# Nanobody mutations against a putative transcriptional regulator from Listeriaceae

Target, a putative Listeriaceae transcriptional regulator (possibly one domain of it): MQKRKIDFSCGADVTSSVIGGKWKLQILFRLMDKTIRFNEFRRLIPEITQRMLTLQLRELEEDGIVHREIYHQIPPKVEYSLTDLGESLIPLVRAMCDWGDINKNTIINNRTITKHTKEPSQL

Starting nanobody, numbered sequentially along the chain: QVQLVESGGGLVQAGDSLTLSCAASGRNLRLYRFGWFRQHPGKEREFVASISAFNGKTYYADSVKGRFTISRDDVKNMVYLQMNSLKPEDTAVYYCAAKRSARDVMDPERYSYWGQGTQVTVSS

Modelled complex:
């Protein structure tokens, strides 16, 4: 596996490294209340590819946020849950989701207005 | 690849105090949640106490709240159960257990590693 950044400038840099990107917040949101199997993630986040999901979960496991449990049975069962460190992120994840819910329409409108106003008009 | 060894059990009188110790060995022990369970004769294991990794948050069974205190020393890799105001009902084999997941902390089936147990007997 490639070595990930360990040279952090501040606390925000650490947090961004751990929960940043397109998928990790959504994965953590789904894990807030329950243990989840790999295929369940794919149903809950249908736009994520299997390769990307595997990578995201591996990084969360390496960071100590997520625990992967393998039950050696037929067929094998693989489950994911938050560790105690992962649980400490729940207030942050909830706050980020709440802000997003409250401000969704404002952000959509701003991006829509910006896209339309950038086209030049010639008469 | 976590090993747990309990010690400190014995015979005591009602009202006495006793400290159980659990020596942990293995890799990445600081990432583990630890718990204490007990088994009364002829009964299933029951939850006593749990302590989280990192922030040290503790949980207790109602029957031991205010009397028992779980703690951990991540430098020595030790887990402790301080038992005060012991009652004959506390007589049991006490087990140290460990898990990585923060879920289902009171369910013995969800703990991955167990010690051999230490007997505590409280006479009246």
């Amino acid at each position: 596996m490639q070595k990930r950044k360990i040279d952090f400038s501040c606390g925000a840099d650490v947090t961004s490294s751990v929960i940043g990107g397109k998928w990790k917040l959504q994965i953590l949101f789904r894990l807030m209340d329950k243990t989840i199997r790999f295929n369940e993630f794919r149903r809950l986040i249908p736009e994520i590819t299997q390769r990307m999901l595997t990578l995201q979960l591996r990084e969360l496991e390496e960071d100590g946020i997520v625990h992967r449990e393998i039950y050696h049975q037929i067929p094998p069962k693989v489950e994911y849950s938050l560790t105690d460190l992962g649980e400490s992120l729940i207030p942050l994840v909830r706050a980020m989701c709440d802000w997003g819910d409250i401000n969704k329409n404002t952000i959509i409108n701003n991006r829509t207005i910006t896209k339309h106003t950038k086209e030049p008009s010639q008469l | 690849q976590v090993q747990l060894v309990e010690s400190g059990g014995g015979l005591v009188q009602a009202g006495d105090s006793l400290t159980l110790s659990c020596a942990a060995s293995g890799r990445n022990l600081r990432l583990y949640r630890f718990g204490w369970f007990r088994q009364h004769p002829g009964k299933e294991r029951e939850f006593v106490a749990s302590i989280s990794a990192f922030n040290g948050k503790t949980y207790y069974a109602d029957s031991v709240k205010g009397r028992f205190t779980i703690s951990r020393d991540d430098v020595k890799n030790m887990v402790y159960l301080q038992m005060n105001s012991l009652k004959p009902e506390d007589t049991a084999v006490y087990y140290c257990a460990a898990k990585r997941s923060a879920r289902d902390v009171m369910d013995p089936e969800r703990y991955s590693y167990w010690g051999q147990g230490t007997q505590v007997t409280v006479s009246s």

All structures and effects described here were predicted by computation, not measured.

## p.Arg100Leu

Replacing the binder's CDR3 Arg100 with leucine was predicted to strengthen binding. Both side chains packed against target His67, on a strand. Binder Arg103 traded its salt bridge with target Glu87 and its hydrogen bonds to the target's Leu31 and Met32 backbone for a bond to the Asp33 backbone. An uncharged side chain may suit His67, although the contacts did not clearly explain the gain. This mutant became the reference.

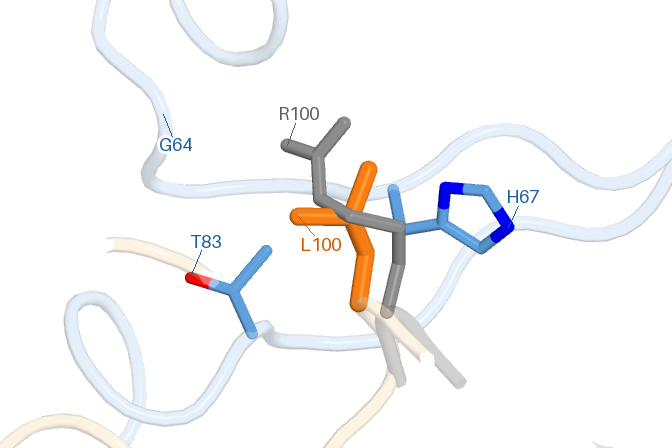
p.Arg100Leu beside target Gly64, His67 and Thr83, with the old side chain gray, the new one orange and target residues blue. The close-ups each come from a single predicted structure, whose polar contacts are dashed; the discussion ignores those that don't recur across predictions.

## p.Phe34Met/p.Ala53Trp/p.Phe54Tyr/p.Arg103Gly

These mutations, spread over all three CDRs, were expected to reduce affinity greatly, and no reliable binding mode emerged. In the reference, binder Ala53 and Phe54 had rested on target Asp84, Arg103 had held the loop at Asp33 and Lys34, and Phe34 had made no stable contact. Glycine would remove that hold on the loop, but no single mutation could be blamed.

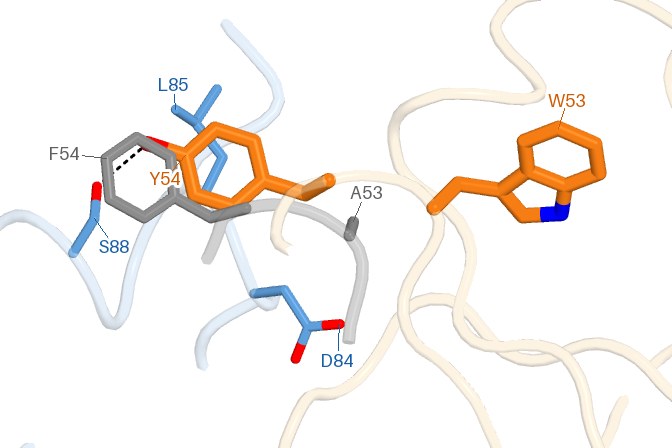
p.Phe54Tyr and p.Ala53Trp near target Asp84, Leu85 and Ser88.

## p.Arg33Tyr/p.Leu100Gln/p.Ser101Asn/p.Arg110Met

The predicted effect of this CDR1 and CDR3 mutant was strongly negative, leaving its placement uncertain. Binder Arg33 and Arg110 had formed salt bridges with target Asp84 and Glu79, while Ser101 had hydrogen-bonded to Ser81. Removing positive charges that faced acidic residues was a plausible cause.

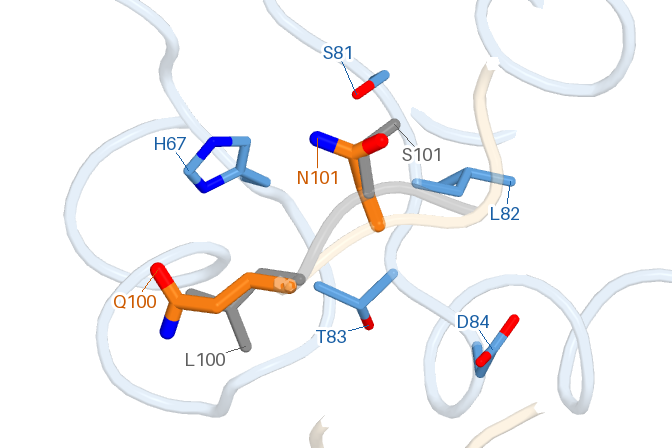
p.Leu100Gln and p.Ser101Asn, laid onto the earlier design's pose, near target His67, Ser81 and Thr83.

## p.Leu100Ile

With isoleucine at binder position 100, the modelled interface deteriorated. The side chain still met target His67 and also reached Thr83, so added contact did not mean a better design. Branching nearer the backbone may have fitted the loop less well, and leucine stayed.

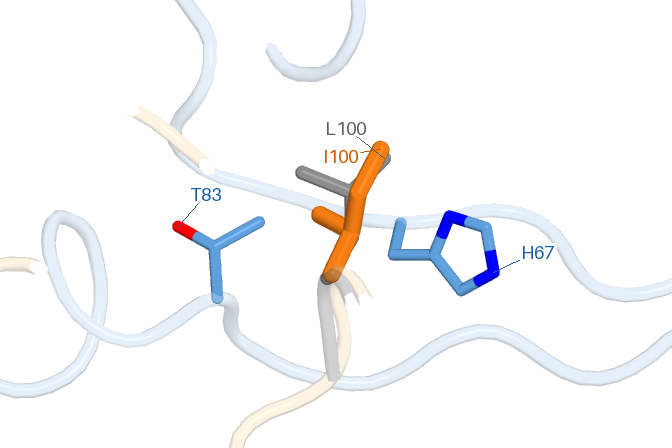
p.Leu100Ile beside target His67 and Thr83.

## p.Ser52Asn

Asparagine in place of the binder's CDR2 Ser52 was predicted to improve binding. Serine had only packed against Asp84, on a target helix; asparagine kept that contact and added a hydrogen bond. The longer amide probably reached the acidic residue more easily. The mutation joined Leu100 in the reference.

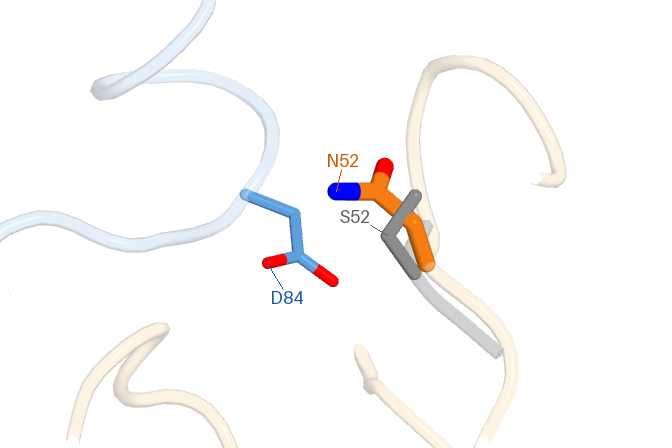
p.Ser52Asn beside target Asp84.

## p.Arg33Asn/p.Phe54Ile/p.Ser101Leu/p.Arg110Phe

Changing these positions across the three CDRs was predicted to weaken binding severely, and the complex could not be modelled with confidence. The mutant again lacked the arginines that had paired with target Asp84 and Glu79. It also gave up the hydroxyl bonded to Ser81 and the ring lying on Asp84, Leu85 and Ser88. Their separate costs were unresolved.

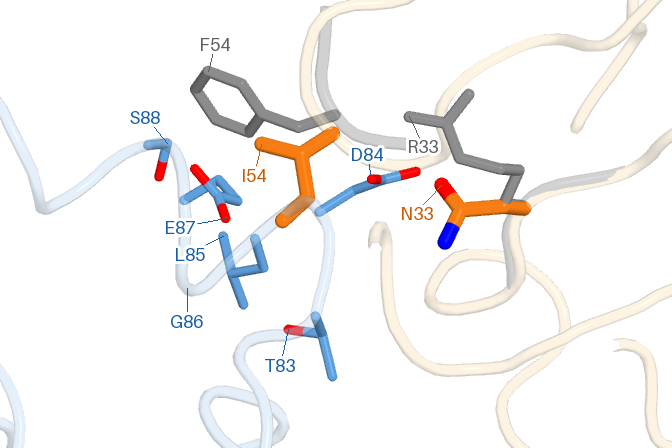
p.Phe54Ile and p.Arg33Asn, laid onto the earlier design's pose, near target Asp84, Leu85, Glu87 and Ser88.

## p.Leu31Val/p.Asn52Arg/p.Ala53Trp/p.Phe54Trp

This CDR1 and CDR2 combination was expected to enhance affinity. Binder Leu31 had touched only target Gly64; valine also packed on Thr83 and Leu85 and bonded backbone to backbone with Asp84, while neighbouring Arg30 did likewise with Leu85. Arg52 exchanged asparagine's Asp84 contacts for a salt bridge with Glu87, which binder Arg33 now also reached.

Trp53 kept alanine's backbone bond to Asp84 but not its packing. Trp54 left Leu85, spread across Asp84, Glu87, Ser88 and Pro91, and hydrogen-bonded to Glu87 and, through its backbone, to Asp84. Better charge pairing and a broader ring probably suited this acidic helix, though the gain belonged to the set. All four mutations entered the reference.

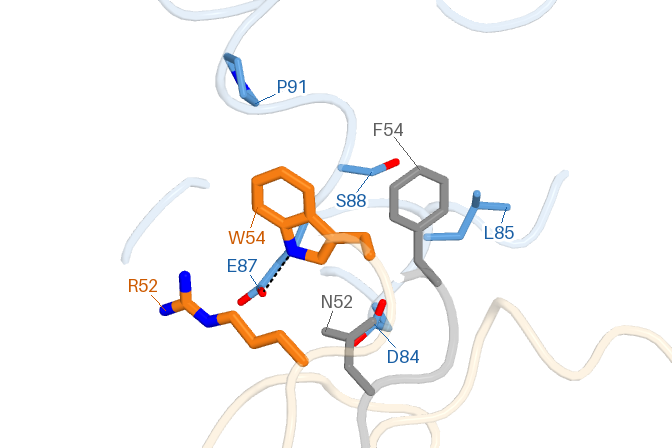
p.Phe54Trp and p.Asn52Arg near target Asp84, Glu87, Ser88 and Pro91.

## p.Val31Met/p.Arg33Lys/p.Leu100Gln/p.Arg103Trp

For this CDR1 and CDR3 mutant, the modelled interface deteriorated sharply, with no dependable pose. Binder Arg33 had bridged target Asp84 and Glu87, and lysine keeps the charge without arginine's broad hydrogen-bonding group. Methionine might also have crowded Val31's site, or tryptophan disturbed Arg103's hold on the target loop from Asp33 to Thr35.

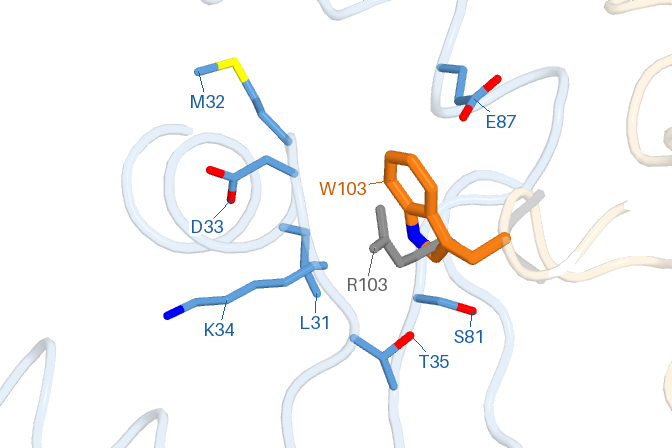
p.Arg103Trp near target Asp33, Lys34 and Thr35.

## p.Trp54Tyr

Tyrosine at the binder's CDR2 position 54 was predicted to impair binding. It still covered target Glu87, Ser88 and Pro91, but lost the hydrogen bond to Glu87 and all contact with Asp84. Its hydroxyl apparently could not stand in for tryptophan's ring NH.

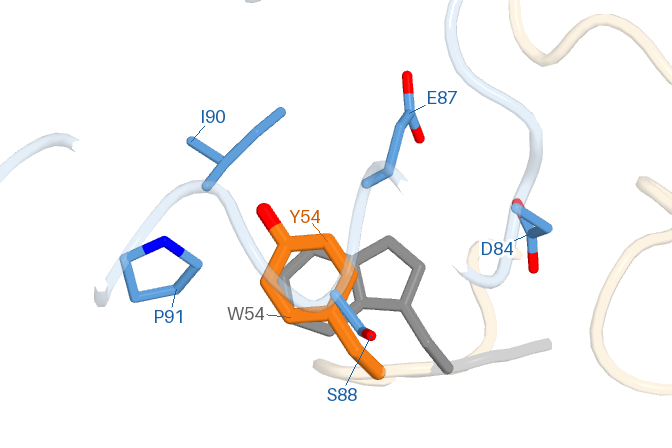
p.Trp54Tyr near target Asp84, Glu87, Ser88 and Pro91.

## p.Trp54Phe

Restoring phenylalanine at binder position 54 had a large negative predicted effect. It kept and lost the same contacts as tyrosine, and binder Val31 also slipped off target Thr83. Together, these mutants suggested that tryptophan's size and hydrogen-bond donor both mattered in this reference.

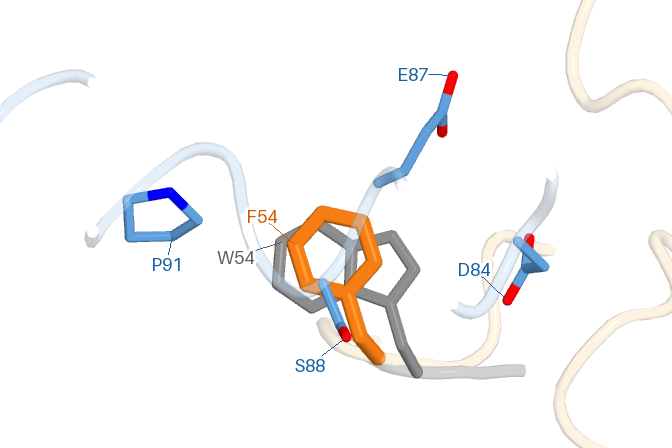
p.Trp54Phe near target Asp84, Glu87, Ser88 and Pro91.

## p.Leu100His

Histidine at the binder's CDR3 position 100 was expected to reduce affinity. Like leucine, it packed on target His67, so the contacts offered no explanation. Leucine's nonpolar character and shape may both have counted, since it had now outperformed arginine, isoleucine and histidine.

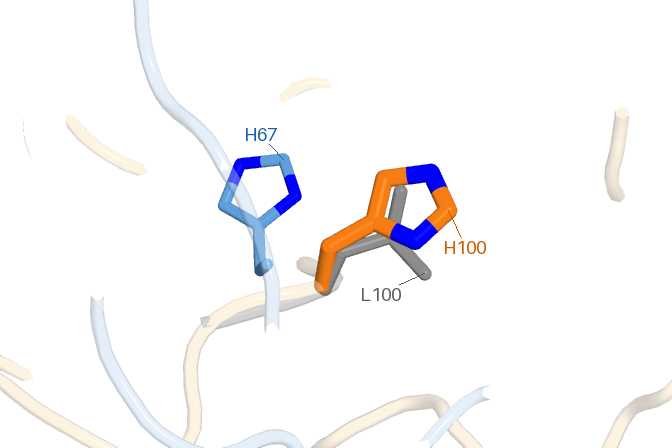
p.Leu100His beside target His67.

## p.Arg30Phe

Swapping the binder's CDR1 Arg30 for phenylalanine was predicted to weaken binding greatly. The backbone bond to target Leu85 survived, but binder Trp54 lost its hydrogen bond to Glu87. Arginine had made no side-chain contact, so its contribution may have been indirect, through loop shape or attraction to the acidic surface.

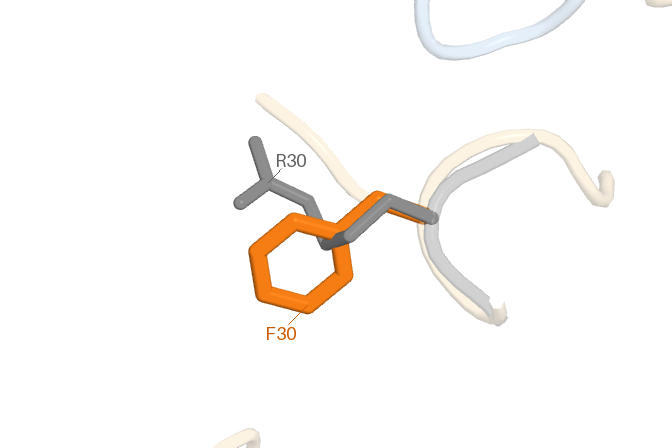
p.Arg30Phe, with no target residue close enough to be drawn.

## p.Val31Thr/p.Ile51His/p.Trp54Thr/p.Leu100Thr

The modelled interface deteriorated markedly with these mutations in all three CDRs. Binder Thr31 kept target Gly64 and Leu85 but lost Thr83 and the backbone bond to Asp84. Thr54 reached only Ser88, His51 lost isoleucine's faint touch on Asp84, and Thr100 stayed on His67. New packing by binder Trp53 and Ser101 did not compensate. Losing Trp54 probably contributed, given the single mutants there.

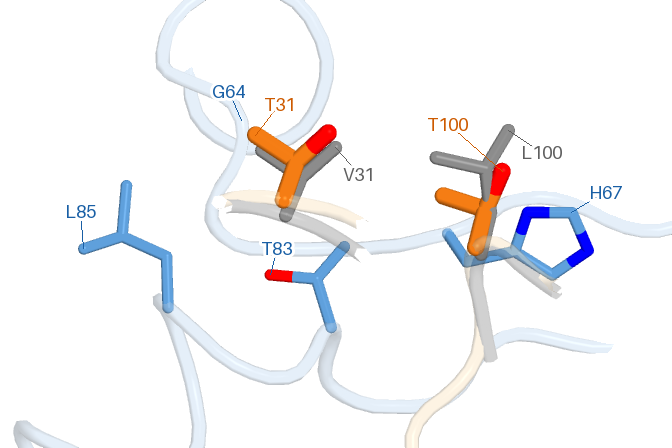
p.Val31Thr and p.Leu100Thr near target Gly64, His67, Thr83 and Leu85.

## p.Val31Thr/p.Tyr32Arg/p.Ser101Asn/p.Ala102Gly

These CDR1 and CDR3 mutations were predicted to impair binding severely, and no convincing complex formed in the model. Binder Tyr32 had only grazed target Asp84, whereas Ala102 had bonded to the Leu82 backbone and packed on Thr83 and Glu87. Glycine could have loosened that segment, though the changes at Val31 and Ser101 were also suspects.

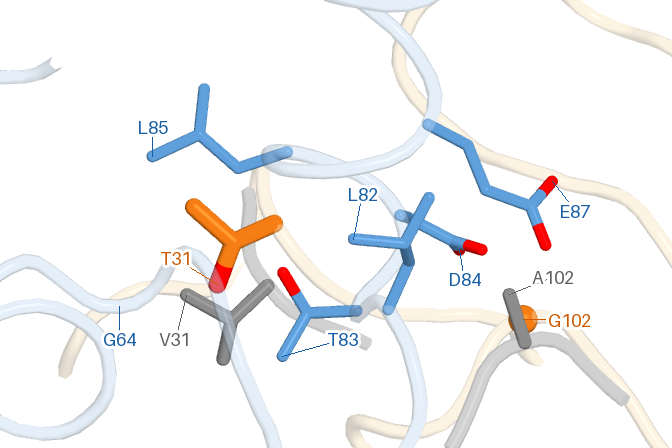
p.Val31Thr and p.Ala102Gly near target Gly64, Leu82, Thr83, Leu85 and Glu87.

## p.Val31Asp

Aspartate at the binder's CDR1 position 31 was expected to reduce affinity drastically, and alone it left the binding mode unresolved. Valine had nestled against target Gly64, Thr83 and Leu85. A carboxylate there would probably be partly buried and repelled by nearby Asp84.

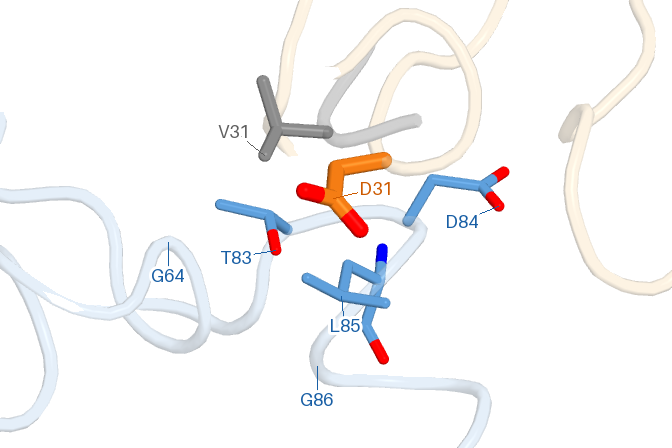
p.Val31Asp, laid onto the earlier design's pose, near target Gly64, Thr83, Asp84 and Leu85.

## p.Val31Gly/p.Ile51Val/p.Leu100Ala/p.Arg103Thr

Shortening these side chains across the three CDRs had a strongly negative predicted effect, with no trustworthy placement. Binder Ile51 had been marginal, but Val31, Leu100 and Arg103 had packed on target Leu85, His67 and Lys34 respectively. The smaller residues probably left several patches unfilled at once.

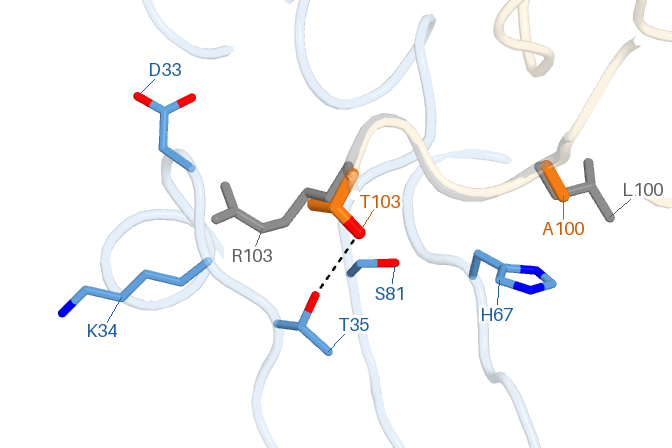
p.Arg103Thr and p.Leu100Ala near target Asp33, Lys34, Thr35 and His67.

## p.Ser101Ile

Isoleucine in place of the binder's CDR3 Ser101 was predicted to weaken binding substantially. It packed on target His67 but could not make serine's hydrogen bond to Ser81. Binder Trp54 also lost its bond to Glu87, and Arg110 its packing on Tyr71, suggesting that the extra bulk unsettled the wider interface.

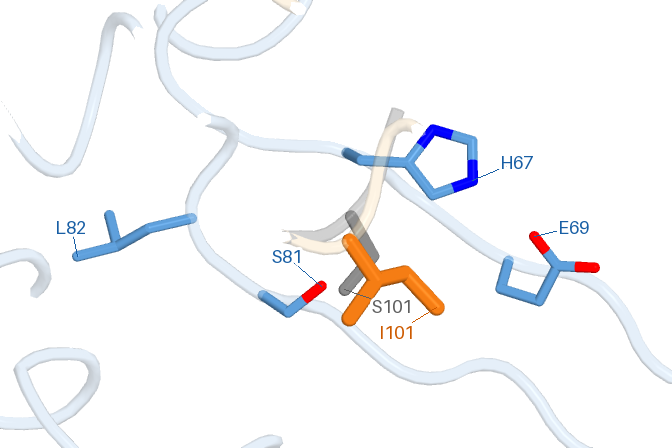
p.Ser101Ile near target His67, Glu69, Ser81 and Leu82.

## The final design

The best design carried p.Leu31Val/p.Ser52Arg/p.Ala53Trp/p.Phe54Trp/p.Arg100Leu. It was predicted to bind far better than the starting nanobody, and its interface was modelled with confidence.

Final sequence: QVQLVESGGGLVQAGDSLTLSCAASGRNLRVYRFGWFRQHPGKEREFVASIRWWNGKTYYADSVKGRFTISRDDVKNMVYLQMNSLKPEDTAVYYCAAKLSARDVMDPERYSYWGQGTQVTVSS

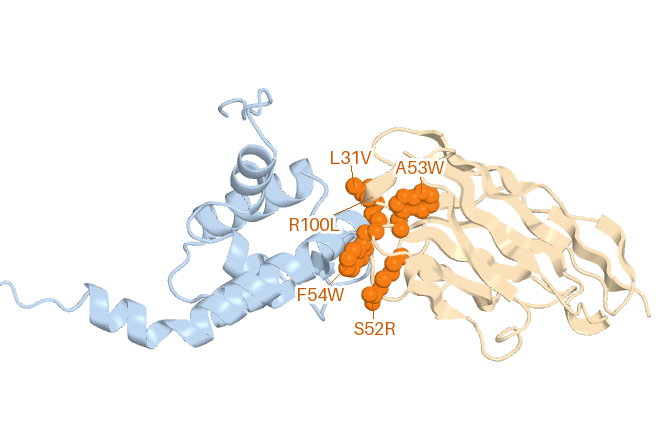
The whole final complex, with the target pale blue, the binder pale orange and side chains that differ from the start as orange spheres.

## What the predictions favored

The interface centred on the target helix from Asp84 to Pro91. The predictions favored arginines at binder positions 33 and 52, facing its acidic residues, and tryptophan at 54, lying along it and bonding to Glu87. A compact nonpolar residue suited position 31, with backbone bonds from positions 30, 31, 53 and 54 securing Asp84 and Leu85.

Along the target's strands, the preferred CDR3 had leucine at 100 against His67, a small hydrogen-bonding serine at 101 for Ser81, Ala102 against Leu82 and Arg110 on Tyr71. Arg103 held the loop from Asp33 to Thr35. Positions 33, 102, 103 and 110 were changed only in combinations, so their individual importance remained uncertain, as did that of Arg52 and Trp53.

The single mutants argued against negative charge at binder position 31, smaller rings at 54, phenylalanine at 30, isoleucine or histidine at 100, and nonpolar bulk at 101.